Designing a minibinder against an OmpW family protein

The surface this binder covers is a broad, largely hydrophobic stretch of β-strands and adjoining loops on an OmpW family protein from Burkholderiaceae. The 94-residue binder lays three helices across it. All structures and binding outcomes here are computational estimates, and none has been measured.

Target sequence: MRIASPISFLAAVTLVSSTSAMAQTSPWTVRAGPVGAFFNSHTHATLAGQQAPGADIGVQNNGSFGIEIGYAITPDWTARFAFGVPPTTRLSAEGSLRNVVPPLTGNLGKVTYAPALLTLTYGLGNWGPFRPYVGAGVNYTWVIKTSDGDVSGLKVHSAWGAVLEAGFDVPINKRWSVFADVRKVFLKTSASGSVAALGGAPTHADIRLDPIIAHVGVSYRF

Starting binder: DDDDDDDDFFDALFDRFLSGSSSFSDAVTEGFAYFESNNFDPEDDREFLKGFRAFIKFILKLVKEQMDEDDSEYYRFLAAFLEFILKLIDKQLQ

Structure prediction before any mutation:
Amino acid sequence: MRIASPISFLAAVTLVSSTSAMAQTSPWTVRAGPVGAFFNSHTHATLAGQQAPGADIGVQNNGSFGIEIGYAITPDWTARFAFGVPPTTRLSAEGSLRNVVPPLTGNLGKVTYAPALLTLTYGLGNWGPFRPYVGAGVNYTWVIKTSDGDVSGLKVHSAWGAVLEAGFDVPINKRWSVFADVRKVFLKTSASGSVAALGGAPTHADIRLDPIIAHVGVSYRF
Amino acid sequence: DDDDDDDDFFDALFDRFLSGSSSFSDAVTEGFAYFESNNFDPEDDREFLKGFRAFIKFILKLVKEQMDEDDSEYYRFLAAFLEFILKLIDKQLQ
């Protein structure tokens, strides 16, 4: 059984939007603003098929821009579907990789990636000017491209992850608000390639990424 | 014909992107800052939407340029996503 494609989801979203023309207010919202991704990665790596003790891979924190569509299923429940401008992150040599002879540059390579998130949030009522919410969902992160560095033939795999979400809106008028949102994504991937400075030795890493994604900006209710 | 013909800011920003002086992410972030500065009016929802439409059209233009350079399925999905948002905006503006 195939997982529904993002195109199938967008087609379903389009169909629902066409029926909303009969209501005074639409269930749709759109949100946009800067996003930051903050990694505290954990790596298990091998070199030439052997465990590489103390080798570690840093994943550079980065910023980009996020856009989200929300659908108010009920006054309290909102489905949220988020896409964004694909950021590029640098993979860095850490731990024992910093002591390799001959020295690596420390730039293992770069990855351009794109997360898509589908979450369901529950509103917690009005807390003064704040309308907080919590939720959960899923992420799929595409690897769009890689660029070699100390690792040649760098490959990184696209992956699924679970998401926990909390945030709030501050309404400004009937239609628009400002928002702040934090998502914890439970995401693992693997990477492979060869290290030219080490005679082309093959390498493989399992990487637990688990980023925190912060998103702030403006929201409009149709 | 009913669009803002005088959107020189986004045109200049797009040219910097094409020349490589601005990354995709930086261009979008700068475009958003411009939209916030010039269209964010809590008493005029229509002004907000018009500005937001111009910004979303700008992002779509950037995405289409990326699709010419990189045939990743993600950019096709992002383009469709932005086109859907433009439909919602246009419906609201009539």

Each trial mutates the template, meaning the best binder so far, and is compared with it.

Is Ile85Glu likely to harm binding? No, it is probably neutral, and the template stays. In helix 4, glutamate lies against target Val30 and Ile69 as isoleucine does. Its methylene groups may supply enough nonpolar contact despite the charged tip.

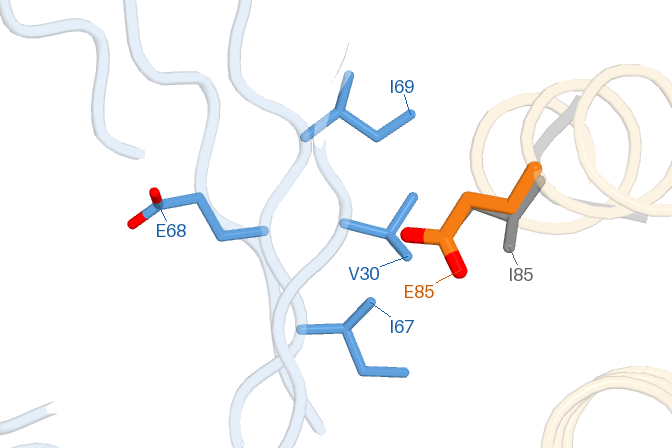
Ile85Glu near target Val30 and Ile69, with the old side chain gray, the new one orange and target residues blue. The close-ups each come from a single predicted structure, whose polar contacts are dashed; a bond that most other predictions lack is treated as absent in the text.

Would Tyr74Ile with Gln92Phe hurt the binder's grip? Yes, predicted binding weakens greatly, and both are dropped. In the template's helix 4, Tyr74 sits among target Phe83, Pro86, Ala114, Trp142 and Ile144 and hydrogen-bonds to the Gly84 backbone, while Gln92 meets target Tyr220 and Phe222. The variant has no reliable pose. Isoleucine lacks tyrosine's reach and hydroxyl, but either mutation could be responsible.

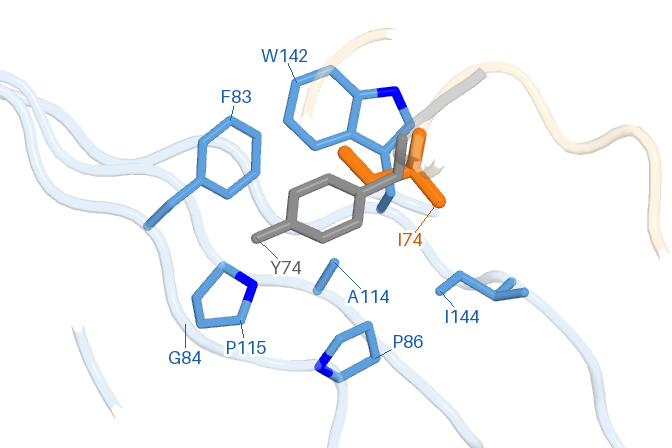
Tyr74Ile near target Phe83, Gly84, Pro86 and Trp142.

Does Ser72His bring stronger binding than the template's? Yes, much stronger binding is predicted, and this becomes the template. Serine, in the loop before helix 4, only grazes target Ile144. Histidine rests against both Ile144 and Trp142, and the binder's Glu73 now touches and hydrogen-bonds to that tryptophan. The ring seems to extend the interface enough to outweigh a few contacts lost elsewhere.

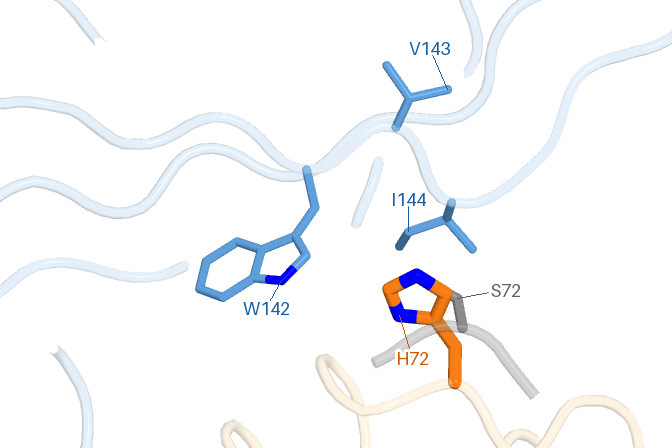
Ser72His beside target Trp142, Val143 and Ile144.

Does Pro42Tyr improve binding, or is it a liability? Neither, by prediction, so proline stays. This loop residue makes a backbone hydrogen bond to target Asn173, whereas tyrosine finds no lasting partner. That bond appears dispensable.

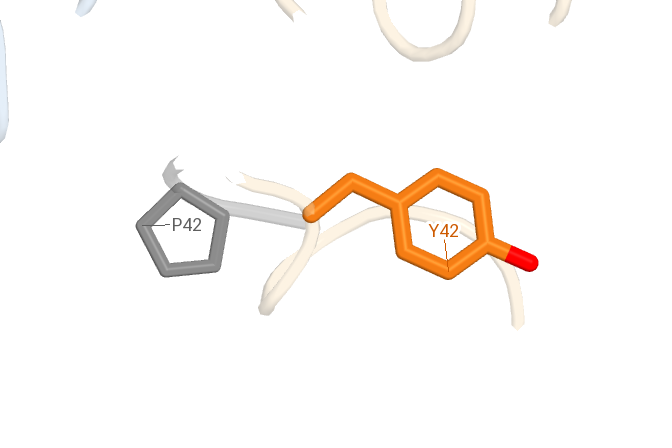
Pro42Tyr, with the old binder laid onto the new pose and no target residue close enough to draw.

Do Phe55Asn and Leu88Phe together loosen the binder's hold? Yes, the modelled hold is reduced, and neither is kept. In helix 3, asparagine nearly loses phenylalanine's contact with target Phe65, although the binder's Ile59 picks it up. In helix 4, Phe88 meets target Trp28 and Phe222 just as leucine does. Losing the aromatic pairing is a plausible cause, but crowding at 88 could also matter.

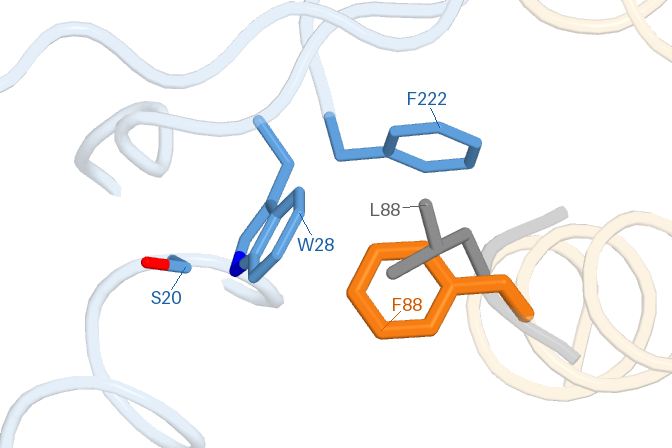
Leu88Phe near target Ser20, Trp28 and Phe222.

Would Asp45Glu with Leu49Phe likely compromise the hold? Yes, severely in the prediction, so the template stands. Both lie in helix 3. Asp45 hydrogen-bonds to target Asn173 and touches Arg175 and Trp176; glutamate instead forms a salt bridge with Arg175 and a hydrogen bond to Tyr220. Phe49 adds target Phe222 to leucine's contact with Tyr220. Meanwhile, the binder's Phe52 leaves target Ala32 and its Gln92 leaves target Tyr220. The larger side chains may disturb the fit despite their attractive new contacts.

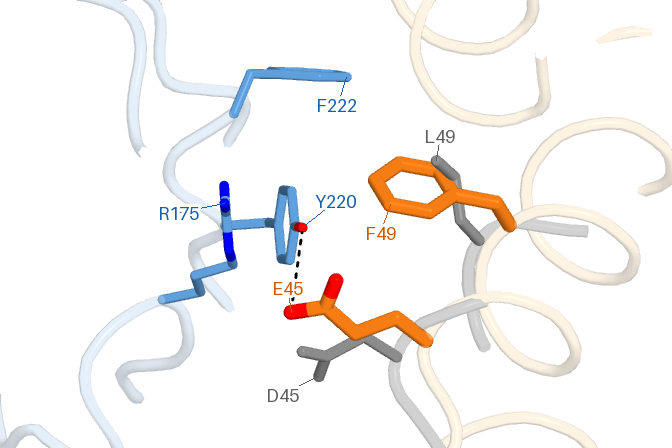
Asp45Glu and Leu49Phe near target Arg175, Tyr220 and Phe222, with the old binder laid onto the new pose.

Is Tyr74Trp likely to be harmful? Yes, the predicted loss is large, and tyrosine stays. Tryptophan keeps most of the same neighbors but loses target Phe83 and the hydrogen bond to the Gly84 backbone. The binder's Tyr75 also comes off target Pro86. An aromatic ring alone seems insufficient here; tyrosine's shape and hydroxyl probably matter.

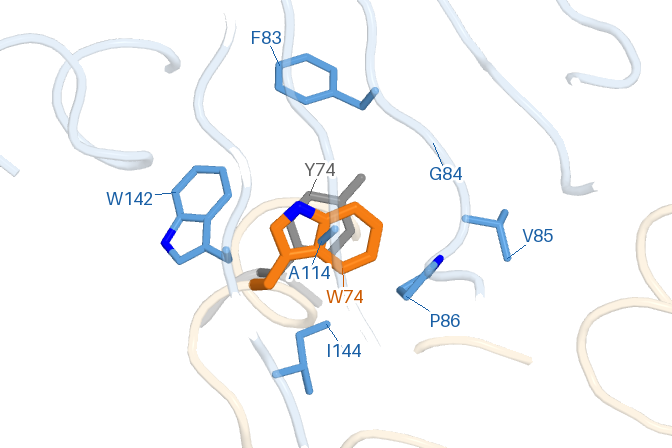
Tyr74Trp among target Phe83, Gly84, Pro86, Trp142 and Ile144.

Would Phe84Ile weaken the grip? No, predicted binding holds steady, and the template is unchanged. In helix 4, phenylalanine spans target Trp28 and Ile69, while isoleucine reaches only Ile69. The ring's contact with Trp28 apparently adds little.

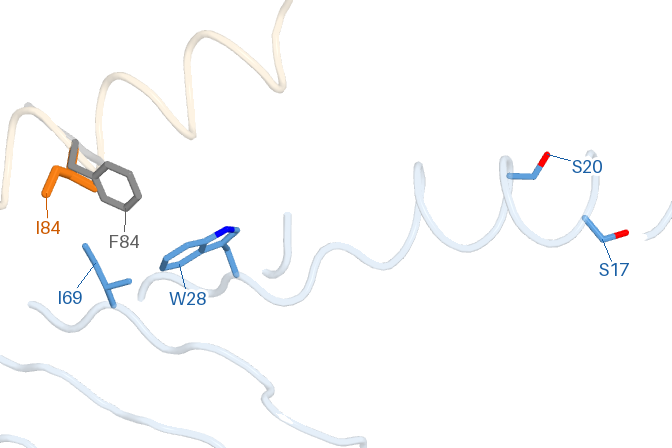
Phe84Ile near target Trp28 and Ile69.

Does Phe55Glu with Glu73Leu produce stronger binding? No, predicted binding weakens, and both are discarded. Glu55 scarcely reaches target Phe65, phenylalanine's partner. Early in helix 4, Leu73 gives up glutamate's packing and hydrogen bond with target Trp142. Both polar replacements of Phe55 thus accompany a decline, though neither is tested alone.

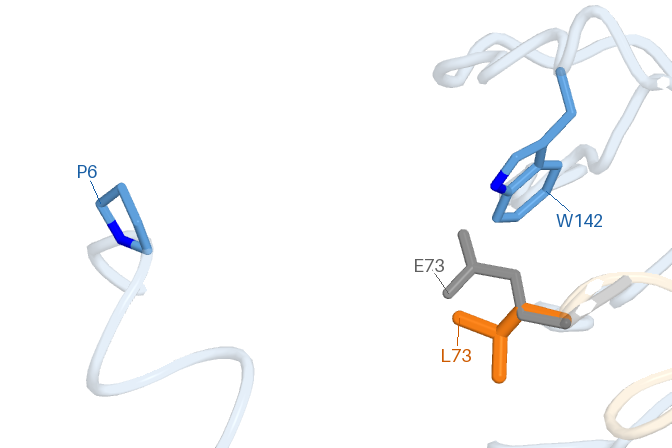
Glu73Leu near target Pro6 and Trp142.

Is Phe40Tyr with Tyr75Asp an improvement or a liability? It is predicted to be a serious liability and is set aside. Loop residue 40 loses target Ile172, and helix 4 residue 75 loses target Pro86 and Ile144. The binder's His72 and Glu73 also part from target Trp142. A short, charged aspartate may unsettle this nonpolar patch, although the mutations' effects cannot be separated.

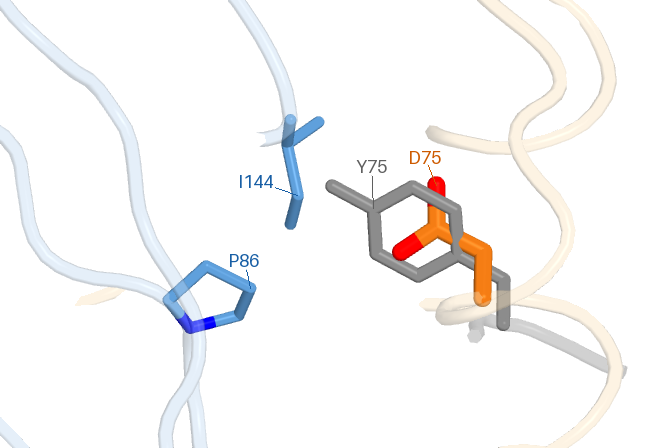
Tyr75Asp near target Pro86 and Ile144.

Does Phe32Tyr reduce how well the binder holds on? No, the computed hold is essentially unaffected, and phenylalanine stays. In helix 2, both rings cover target Gly33, Pro34 and Phe65, though tyrosine loses target Ala32 and Val218. The shared contacts seem sufficient, perhaps because glycine leaves room for a flat ring.

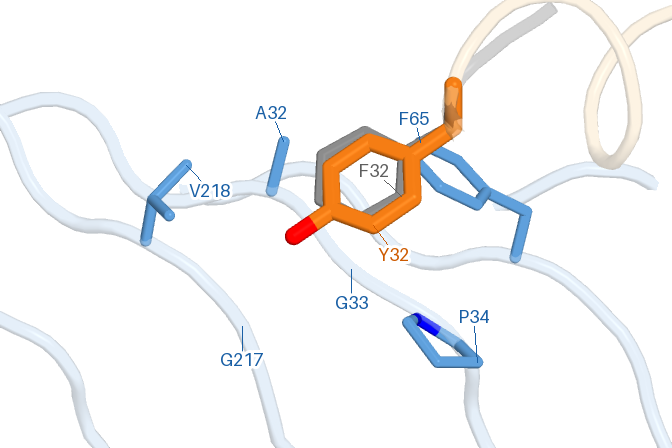
Phe32Tyr over target Ala32, Gly33, Pro34, Phe65 and Val218.

Would Phe84Tyr likely compromise the hold? Unlikely; it probably stays the same, as does the template. Tyrosine keeps target Trp28 and loses Ile69, the reverse of isoleucine. Either contact appears expendable while the other remains.

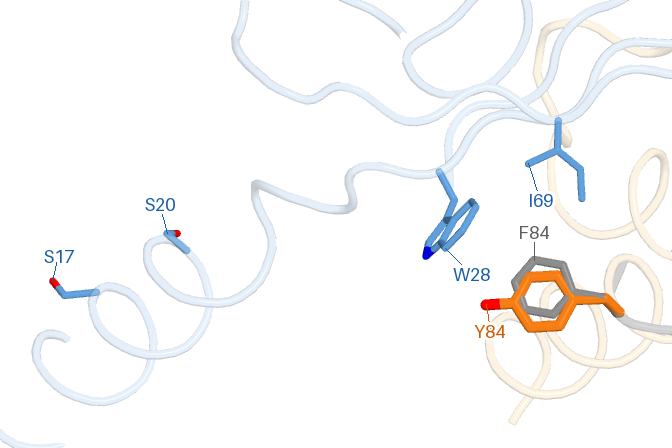
Phe84Tyr near target Trp28 and Ile69.

Is Tyr74Lys likely to harm binding? Yes, a steep decline is predicted, and it is rejected. The variant cannot be placed on the target with confidence. A flexible, charged lysine presumably cannot reproduce tyrosine's fit between target Pro86 and Trp142 together with its bond to Gly84.

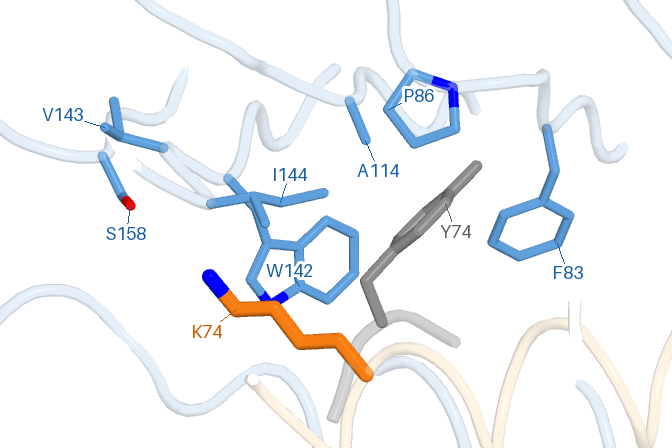
Tyr74Lys near target Phe83, Pro86 and Trp142, with the variant laid onto the earlier design's pose.

Would Asp45Ala with Phe77Ile hurt the grip? Yes, predicted binding falls sharply, and neither carries forward. Alanine lacks the carboxylate that Asp45 presents near target Asn173 and Arg175, and isoleucine removes a helix 4 ring that lies against target Leu10 and Phe83. With no dependable pose for the variant, the cause remains uncertain.

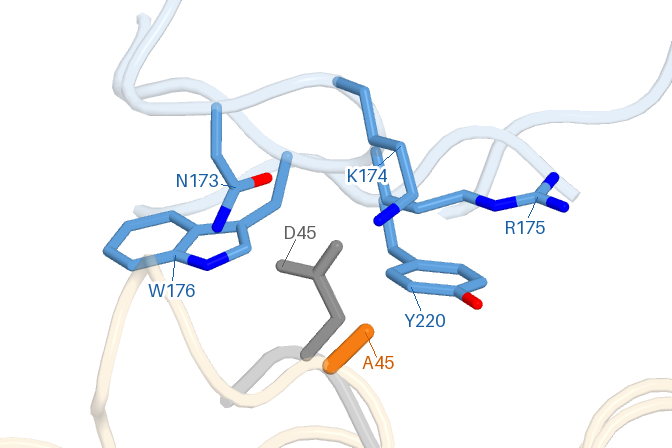
Asp45Ala near target Asn173, Arg175 and Trp176, with the variant laid onto the earlier design's pose.

Does Ser25Ile with Phe81Asn bind more strongly than the template? Yes, stronger binding is predicted, and both join His72 in the new template. In helix 2, serine only brushes target Gly63, Ser64 and Val85, whereas isoleucine settles against Ser64, Val85 and Pro87. In helix 4, Asn81 keeps target Ile69 and Phe83 but gives up Ile67 and Glu68. Added nonpolar packing at 25 is a reasonable explanation, though neither mutation earns the credit alone.

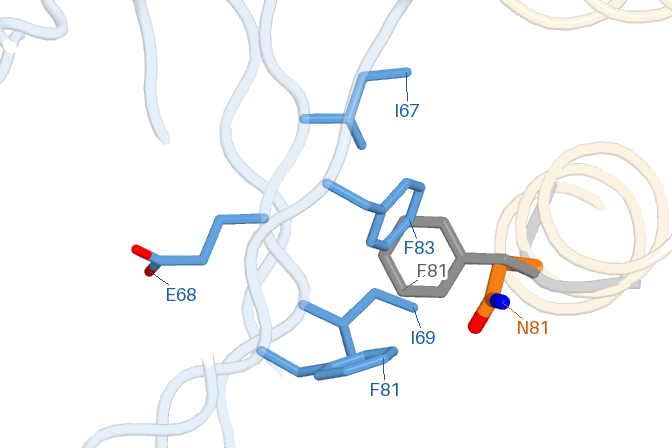
Phe81Asn in the binder, near target Ile67, Glu68, Ile69, Phe81 and Phe83.

Does Phe52Asn with Ile85Pro help, or is it a liability? It is a predicted liability, and the template remains. In helix 3, asparagine loses phenylalanine's contacts with target Val30, Ala32 and Trp176. Pro85 still touches target Val30 and Ile69, but proline can distort a helix, and the binder's Asn81 and Gln92 each lose a partner. Lost hydrophobic cover, helix strain or both could be responsible.

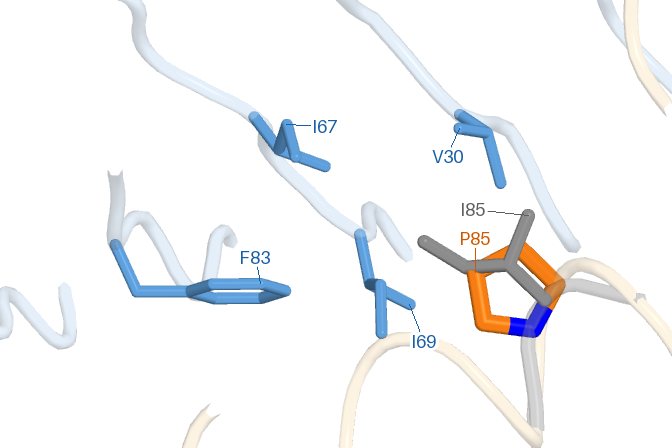
Ile85Pro near target Val30, Ile67, Ile69 and Phe83.

Do Val28Ala and Asp68Lys together loosen the hold? No, the modelled hold is about the same, and neither is adopted. In helix 2, alanine keeps target Phe65 but loses valine's contact with target Val85, which the template also covers with Phe24 and Ile25. Residue 68, in helix 3, has no persistent target contact with either charge.

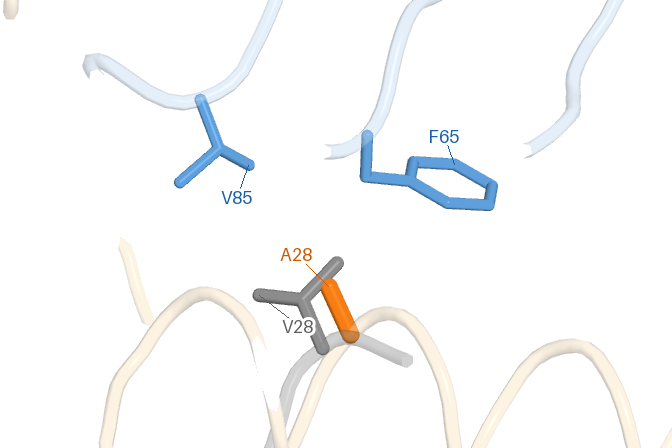
Val28Ala near target Phe65 and Val85.

Would Gln92Glu likely compromise the hold? Unlikely; predicted binding stays level, and glutamine remains. Glutamate keeps the contacts with target Tyr220 and Phe222, adding a hydrogen bond to Tyr220 and a salt bridge with Arg175. The cost of stripping water from the charge may offset these gains.

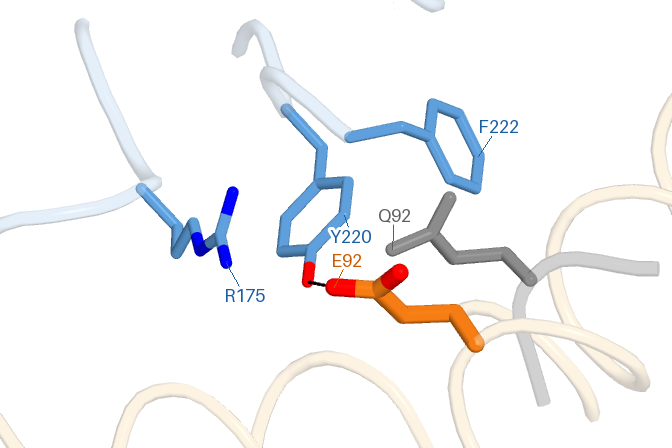
Gln92Glu near target Arg175, Tyr220 and Phe222.

The best design overall carries Ser25Ile, Ser72His and Phe81Asn. It has a confidently modelled interface and is predicted to bind far better than the starting binder.

Final binder: DDDDDDDDFFDALFDRFLSGSSSFIDAVTEGFAYFESNNFDPEDDREFLKGFRAFIKFILKLVKEQMDEDDHEYYRFLAANLEFILKLIDKQLQ

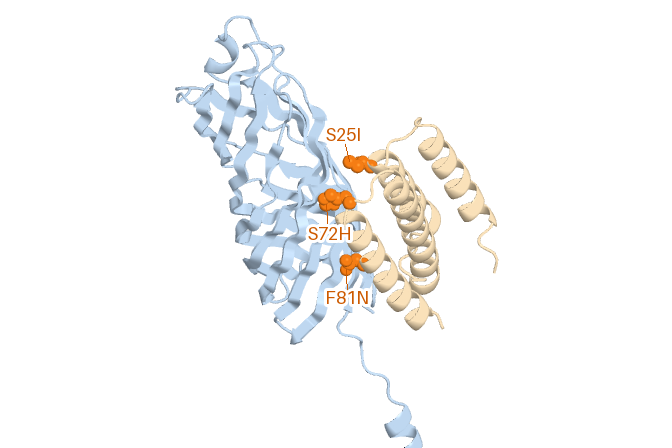
The final complex, with the target pale blue, the binder pale orange and side chains that differ from the start shown as orange spheres.

The predictions most clearly favor a close fit to the target patch formed by Gly84, Pro86, Trp142 and Ile144. This calls for tyrosine at binder position 74, bonded to the Gly84 backbone, and a histidine ring at 72. Tryptophan and lysine at 74 are strongly disfavored. Paired mutations suggest, less firmly, keeping Glu73 and Tyr75 on the same patch.

With the same caution, the predictions favor the binder's Ile25 against target Val85 and Pro87, accompanied by Asn81. They also support keeping its Phe52, Phe55 and Phe77 on the hydrophobic strands, and its Asp45 and Leu49 near target Arg175 and Tyr220. Binder positions 28, 32, 42, 68, 84, 85 and 92 each tolerate some change without predicted gain. It seems best to avoid small polar replacements at 52, 55 and 75, extra bulk at 45 and 49 together, and proline within helix 4. A new salt bridge is no guarantee of better predicted binding on this surface.